Target: UPF0235 protein GH141_03730, from bacteria.

Target sequence: MRLIQVRVVTRASRRRVEELGRDCFKVRVHSAPERGLANAEVKELLARYFGIPRSSVSLIKGERSRNKAFALDIPQDSRKITAHKKED

Starting minibinder: SEIEKIEYFIFDKDKNKVTEYSKEEFEKRLKKELEKSKKGNYGNLLLFVVATDKKDGTMLLPYVYISKDGVRSGTVSQ

This is the structural model for those sequences.
């Protein structure tokens, strides 16, 4: 599991996930800032960006703030690292 | 910069639920869960703190994650 910070930009013309630092992201969404809509779109974009199910992305702080914290249920990267070495 | 507030949370991954705790209850729960994990009884919990900067609302999030894969800790900052 990985804890990240997300700064959300609503009413953006283009959707984008940008890494600002190791665990810090800027997420641009089309949705208005209305409660629920932007949060749902941010979850969708984060899930796609990390290649994980939407249910593995949990908003844990900042429901009403542009500065949010999410928990990502990402397995330890040992399989990716191990699979790469095994494929060698 | 000055810290406006410090808040204490536990995210239970199995229940998909975040609960806020007092400092005292958070520390008690953290100690209990760490002892359980040493005995192989882990709860899949993310225990984290949110320290909010007074000036710009920037958050510093120290955390402990307790799972079957062990205990991990760190801090999210910026």
């Amino acid at each position: 599991m990985r804890l990240i910070q997300v700064r959300v930009v609503t009413r953006a013309s283009r959707r984008r996930v940008e890494e600002l630092g190791r665990d810090c992201f800027k997420v641009r969404v089309h949705s208005a800032p209305e409660r629920g809509l932007a949060n749902a779109e941010v979850k969708e974009l984060l899930a796609r960006y990390f290649g994980i199910p939407r249910s593995s992305v949990s908003l844990i702080k900042g429901e009403r703030s542009r500065n949010k914290a999410f928990a990502l249920d990402i397995p330890q990267d040992s399989r990716k690292i191990t699979a790469h070495k095994k494929e060698d | 910069s000055e810290i406006e507030k410090i808040e204490y949370f536990i995210f239970d991954k199995d229940k998909n639920k975040v609960t806020e705790y007092s400092k005292e209850e958070f520390e008690k729960r953290l100690k209990k869960e760490l002892e359980k994990s040493k005995k192989g009884n882990y709860g899949n919990l993310l225990l984290f703190v949110v320290a909010t900067d007074k000036k710009d609302g920037t958050m510093l999030l120290p955390y402990v994650y307790i799972s079957k894969d062990g205990v991990r800790s760190g801090t999210v900052s910026q």

All structures and outcomes here are model predictions, and none has been checked by experiment.

## Round 1

The changes are Glu7→Asp/Tyr63→Trp/Arg72→Leu. In the starting binder, Glu7 forms a salt bridge with target Lys61, Tyr63 rests against target Leu3, and Arg72 hydrogen-bonds to target Gln76.

The combination is predicted to be deleterious, and the model cannot place the variant with confidence. Leucine cannot make the arginine's hydrogen bond, aspartate has less reach, and tryptophan needs more room. Any of these could be responsible.

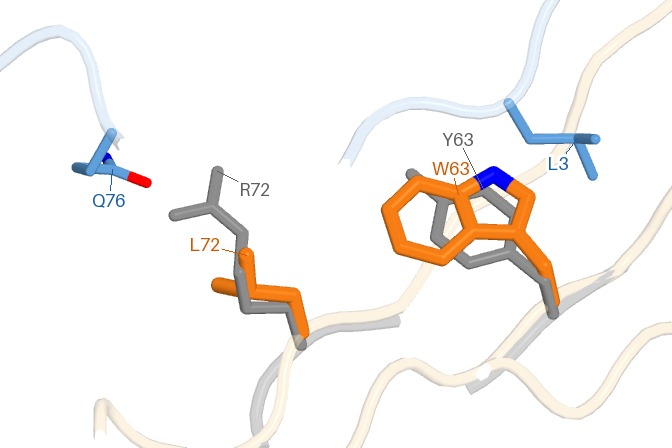
Arg72→Leu and Tyr63→Trp near target Leu3 and Gln76, with old side chains in gray, new ones in orange and target residues in blue. Only one of the repeated predictions is pictured each time, with dashes for its possible hydrogen bonds; only those that persist from model to model count as bonds in the text.

## Round 2

This round makes Phe9→Trp/Lys13→Tyr/Met59→His. Phe9 lies against target Lys61, while Lys13 touches target Met1 and pairs with Asp73. Met59, in the binder's fourth strand, contacts target Asn67 and makes a backbone hydrogen bond to Gln5.

Computed binding goes down sharply, with no reliable pose. Tyrosine gives up a salt bridge, and the new rings at 9 and 59 may not fit the available space.

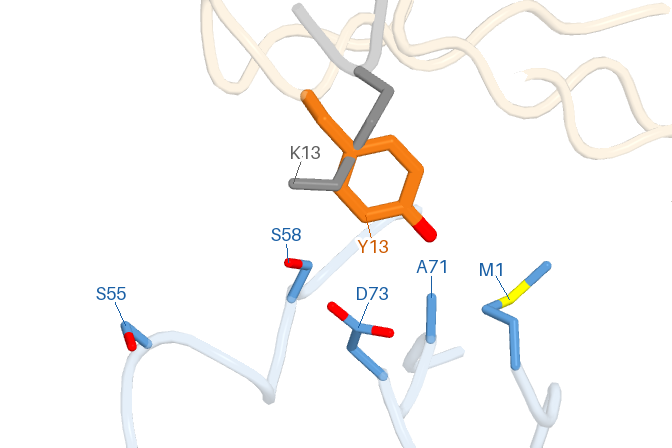
Lys13→Tyr with target Met1, Ser58, Ala71 and Asp73.

## Round 3

In Val18→Gly/Tyr65→Phe, the original valine sits against target Ile60 and the tyrosine against target Met1.

The variant is expected to be a weaker binder, and its position is uncertain. Glycine removes a hydrophobic side chain and may loosen the second strand, though the lost tyrosine hydroxyl could also matter.

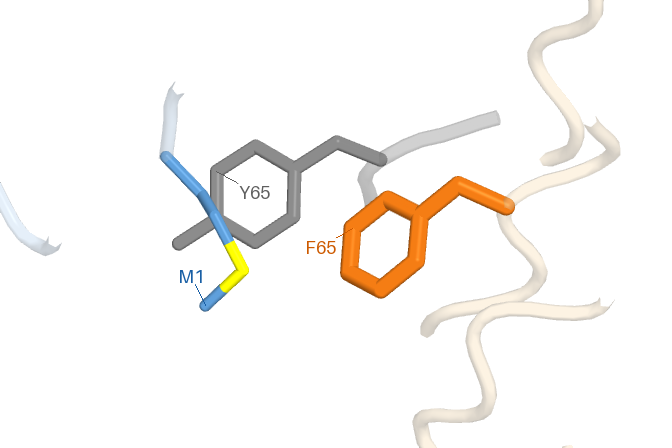
Tyr65→Phe beside target Met1.

## Round 4

Glu2→Pro/Lys54→Tyr/Pro62→Ala alters a loop and the third and fourth strands. None of the original residues is in steady contact with the target.

The changes are predicted to stabilize the complex greatly, and this variant becomes the current lead. The new residues also stay off the target, but Gly57 gains a backbone hydrogen bond to target Asn67, Met59 reaches target Lys61, and Gln78 meets target Gln5. Leu46 leaves target Met1. Proline lacks a backbone NH and disrupts sheets, so removing it may regularize the strand that binds the target. That is an inference, since Pro62→Ala is never tried alone.

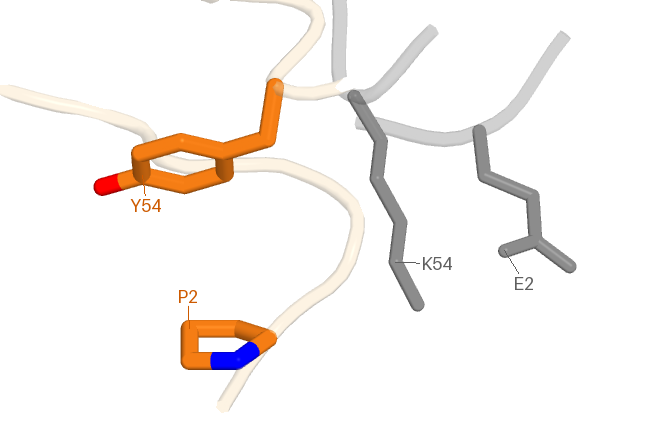
Glu2→Pro and Lys54→Tyr, with no target residue close enough to draw.

## Round 5

Next comes Glu7→Val/Lys13→Leu/Leu46→Ile. Glu7 and Lys13 form salt bridges with target Lys61 and Asp73, and Leu46 touches target Leu3.

The set is predicted to be neutral, so the current lead stays. The binder takes a different pose, with Val7 against target Asn67, Leu13 making a backbone hydrogen bond to target Gln76, and Ile46 off the target. These salt bridges appear dispensable, at least when another arrangement is available.

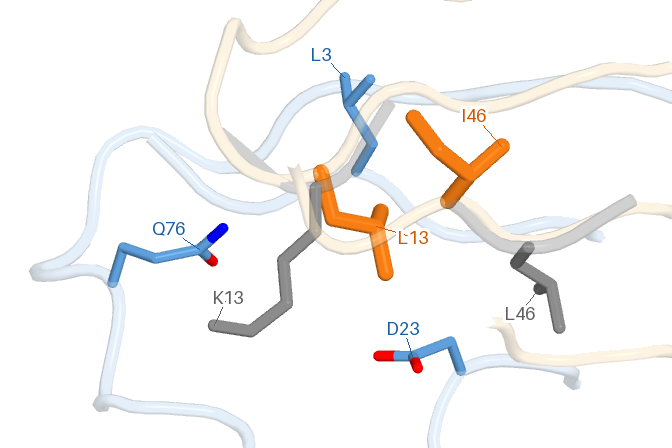
Lys13→Leu and Leu46→Ile with target Leu3, Asp23 and Gln76.

## Round 6

The changes are Phe48→Trp/Leu61→Asp/Tyr63→Met. Phe48 covers target Ile60, Leu61 sits against target Gln5 and Ala69, and Tyr63 meets target Leu3.

A much weaker binder is expected, and no dependable pose emerges. Aspartate would put a charge into a largely nonpolar patch, where shedding its water is costly. The reshaped side chains at 48 and 63 may add to the damage.

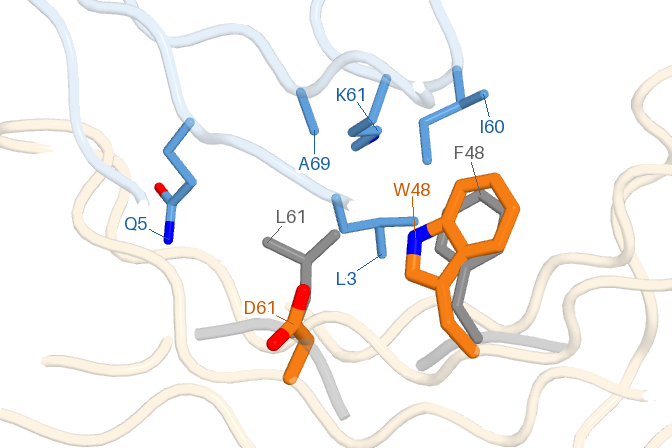
Phe48→Trp and Leu61→Asp among target Leu3, Gln5, Ile60, Lys61 and Ala69.

## Round 7

This round tries Phe11→His/Asp56→Thr/Met59→Phe. Phe11 nestles among target Met1, Ser58, Ile60 and Ala71, and Asp56 grazes target Asn67. Met59 lies along target Lys61, Asn67 and Lys68, with its backbone bonded to Gln5.

The changes are predicted to destabilize the complex severely, leaving the pose unresolved. Histidine is probably too polar for the hollow around Phe11, and a rigid ring may not follow the surface as methionine does.

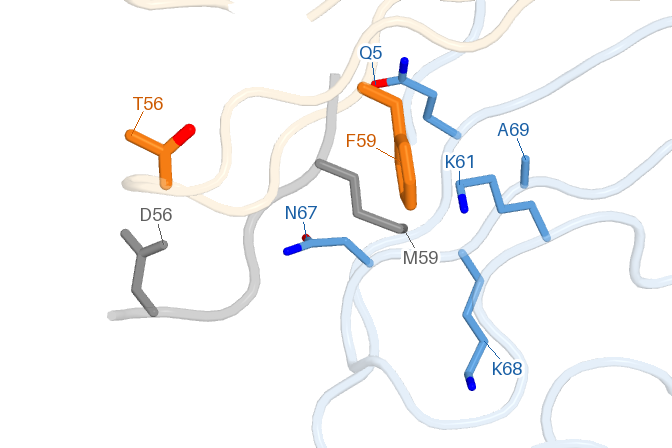
Met59→Phe and Asp56→Thr with target Gln5, Lys61, Asn67 and Lys68.

## Round 8

In Phe11→Leu/Val50→Gln/Gln78→Ile, Phe11 starts in the same hollow. Val50 touches target Lys61, and Gln78 hydrogen-bonds to target Gln5 and contacts Cys24.

Computed binding goes down steeply, and the model finds no trustworthy placement. Leucine is hydrophobic but may fill the hollow less well than a ring. The variant also trades away a good strand former at 50 and a hydrogen-bonding side chain at 78.

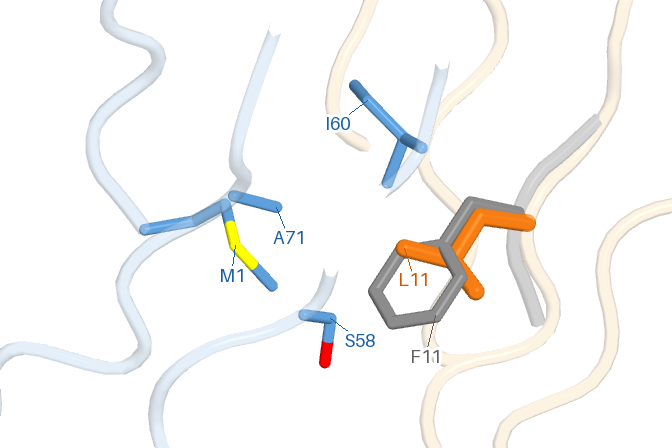
Phe11→Leu with target Met1, Ser58, Ile60 and Ala71.

## Round 9

Val18→Leu/Met59→Phe/Leu61→Val keeps all three sites nonpolar. Val18 touches target Ile60, Met59 runs along target Lys61, Asn67 and Lys68, and Leu61 meets target Gln5 and Ala69.

The set is predicted to be strongly deleterious, again without a settled pose. Shape seems to matter as well as hydrophobicity: valine may fall short at 61, while the other replacements could crowd their neighbors.

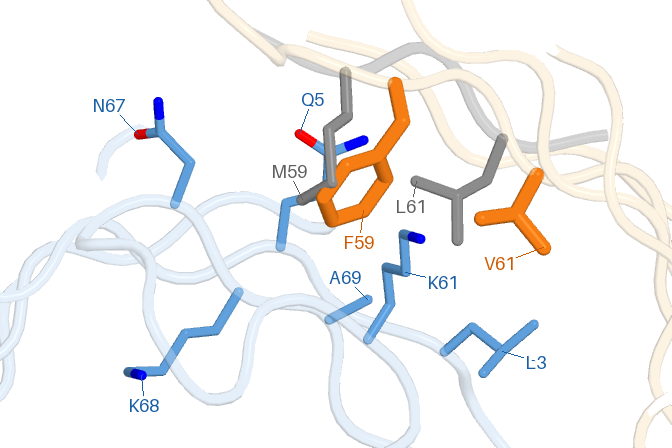
Met59→Phe and Leu61→Val with target Leu3, Gln5, Asn67 and Ala69.

## Round 10

Lys39→Ser/Gly43→Thr changes loop residues that have no lasting contact with the target.

This variant is expected to be a stronger binder and becomes the current lead. Neither new residue engages the target, and Met59 loses its contact with target Lys61. The contacts do not explain the gain, which may come from the loop's conformation.

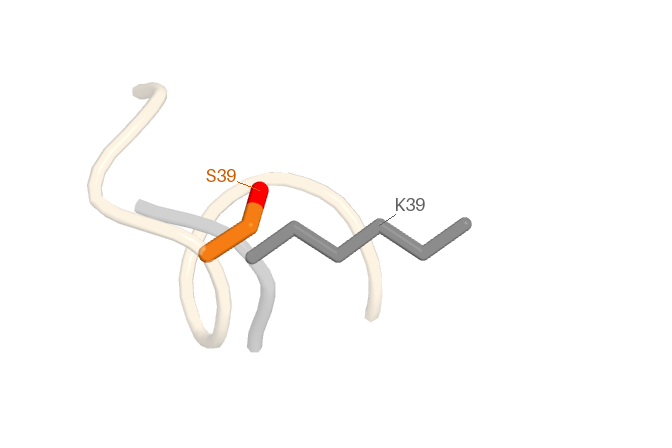
Lys39→Ser, with no target residue near enough to show.

## Round 11

The changes are Lys32→Glu/Asn44→Gly/Leu60→Asp. Lys32 in the helix and Asn44 in a loop are clear of the target, while Leu60 in the fourth strand just brushes target Gln5.

Together they are predicted to be beneficial and are carried forward into the current lead. None of the new residues holds a target contact, but the pose shifts. Val49 now meets target Leu3 and Ile60, and Phe9 also reaches Ile60. Leu46, Phe48 and Val50 lose their contacts with target Leu3, Ile60 and Lys61, respectively. The binder's third strand seems to present different side chains, perhaps fitting better, though which change causes this is unknown.

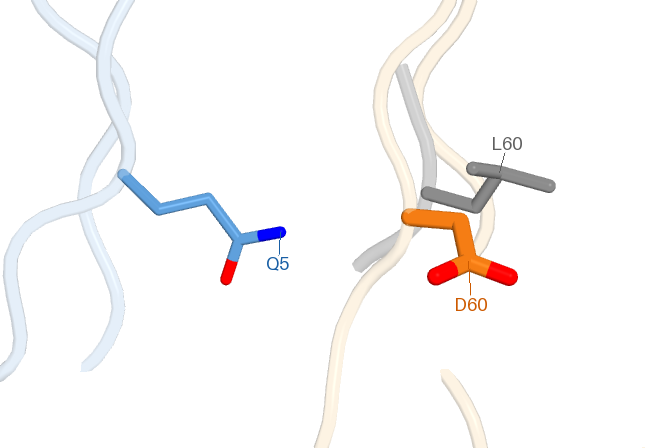
Leu60→Asp beside target Gln5.

## Round 12

This round makes Phe9→Glu/Gly57→Ala/Met59→Arg. Phe9 lies over target Ile60 and Lys61. Gly57 and Met59 make backbone hydrogen bonds to target Asn67 and Gln5, and Met59 also rests against Gln5, Lys61 and Asn67.

Computed binding goes down drastically, and the variant cannot be placed reliably. Glutamate removes nonpolar cover from target Ile60, arginine may be repelled by target Lys61, and alanine may strain a backbone that suits glycine.

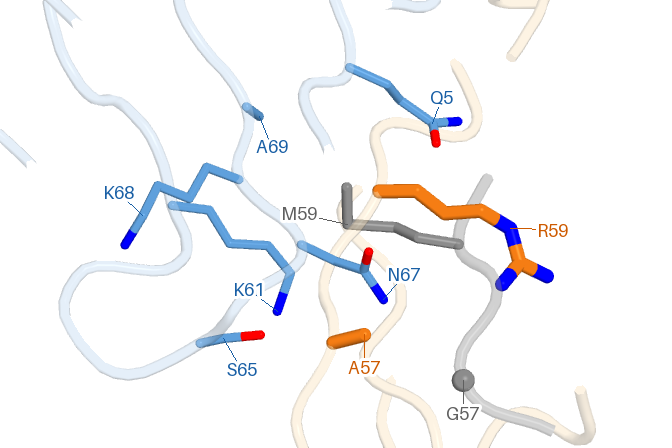
Met59→Arg and Gly57→Ala with target Gln5, Lys61, Asn67 and Lys68.

## Round 13

Phe11→His/Asp60→Leu/Tyr65→Val includes a return to leucine at 60. Phe11 contacts target Met1, Ser58, Ile60 and Ala71, Asp60 has no steady partner, and Tyr65 leans on target Met1.

The outcome is predicted to be highly deleterious. His11 keeps only target Met1 and Ile60, Val65 barely reaches target Met1 and Gln76, and Leu60 stays off the target. As the pose shifts, Leu46 and Phe48 return to the interface and Val49 leaves it. Thinner packing around target Met1 is a plausible cause.

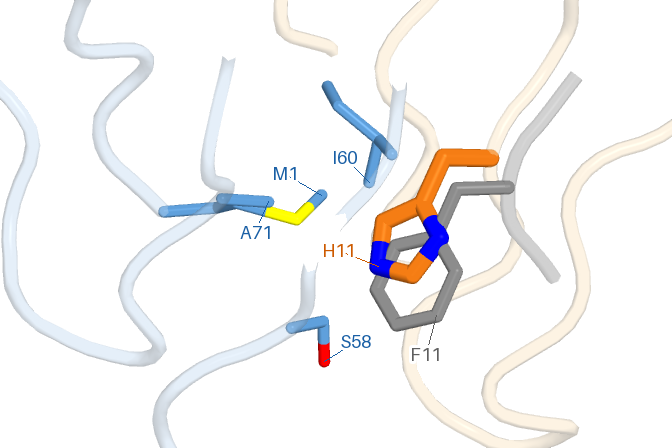
Phe11→His with target Met1, Ser58, Ile60 and Ala71.

## Round 14

In Phe9→Leu/Thr58→Glu/Gln78→Arg, Phe9 starts against target Ile60 and Lys61. Thr58 lightly touches target Asn67, and Gln78 skims target Gln5, Leu20 and Cys24.

The variant is expected to bind more weakly. Leu9 only grazes target Lys61, Glu58 brushes target Arg7 and Asn67, and Arg78 brings a like charge close to that arginine. In the shifted pose, Asp56 gains a salt bridge to target Arg66, but Val49 and Ala51 lose their contacts. Lost packing and repulsion probably outweigh the new pairing.

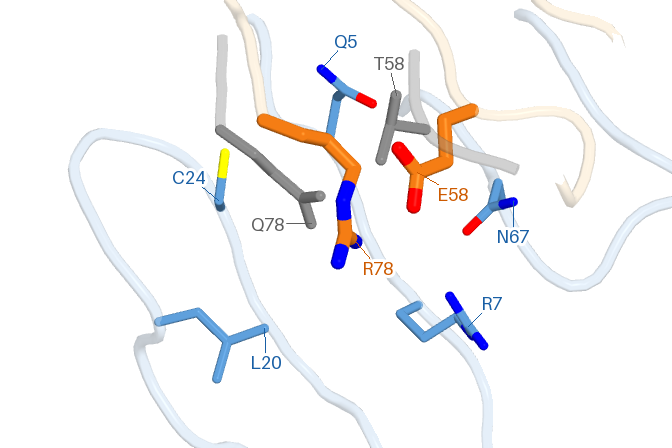
Gln78→Arg and Thr58→Glu with target Gln5, Arg7, Leu20, Cys24 and Asn67.

## Round 15

The changes are Lys5→Tyr/Asn16→Val. Lys5 sits near the equally positive target Lys61, and Asn16 is in marginal contact with target Ser58.

The pair is predicted to destabilize the complex. Tyr5 makes no steady contact, and Val16 still only skims target Ser58. The pose moves, bringing Leu46, Phe48 and Val50 back while Phe9 loses target Ile60, Phe11 loses target Met1, and Val49 loses target Leu3. This rearrangement may cost more than removing the repulsion gains.

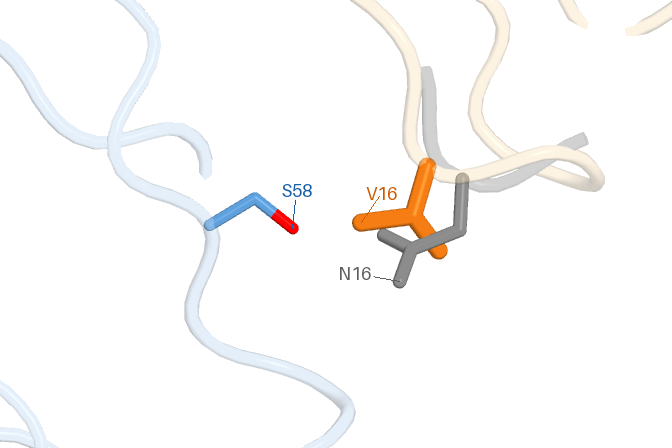
Asn16→Val beside target Ser58.

## Round 16

This round tries Leu47→Ile/Met59→Ile/Leu61→Phe. Leu47 touches target Met1, Met59 lies against target Gln5, Lys61 and Asn67, and Leu61 contacts target Leu3, Gln5 and Ala69.

Computed binding goes down a long way. Ile47 keeps its contact, and Phe61 keeps the leucine's partners while adding target Lys61. Ile59 retains the backbone bond to target Gln5, but its side chain meets only Lys61. Val49 also loses target Ile60. A branched residue at 59 and a bulkier one at 61 may fit poorly, although the modest contact changes do not fully explain so large a drop.

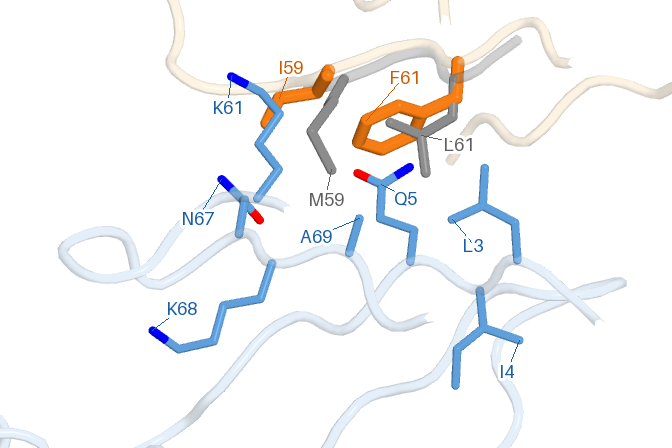
Met59→Ile and Leu61→Phe with target Leu3, Gln5, Lys61, Asn67 and Ala69.

## The resulting design

The best design is the round 11 variant, which also carries the changes from rounds 4 and 10. It is expected to be a much stronger binder than the start, and its interface is modelled with confidence.

Final sequence: SPIEKIEYFIFDKDKNKVTEYSKEEFEKRLKEELEKSKSGNYTGLLLFVVATDYKDGTMDLAYVYISKDGVRSGTVSQ

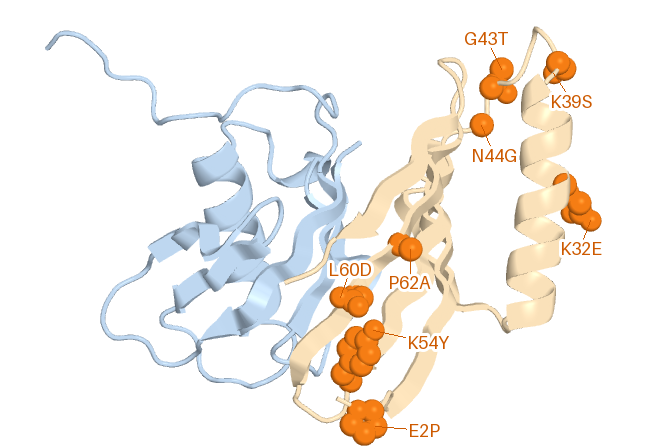
The final complex, with the target in pale blue, the binder in pale orange and side chains that differ from the start as orange spheres.

## What the target wants

The predictions favor a binder sheet that covers target Met1, Leu3, Ile60, Ala69 and Ala71 with well-fitted nonpolar side chains, while the backbone at binder positions 57 and 59 hydrogen-bonds to target Asn67 and Gln5. They favor phenylalanine at binder positions 9 and 11, flexible methionine at 59 and leucine at 61. Val18, Leu47, Val49, Tyr63 and Tyr65 complete the packing. Changes always came in groups, so each individual preference is an inference.

Around this core, binder Glu7 and Asp53 pair with target Lys61, and binder Lys13 with target Asp73, although the bridges from 7 and 13 appear replaceable. The predictions argue against charges in the nonpolar patch, resizing its side chains, and positive residues near target Arg7. Every predicted gain comes from positions with little or no target contact, which favors keeping the contact residues and tuning the structure that presents them, possibly including a proline-free fourth strand.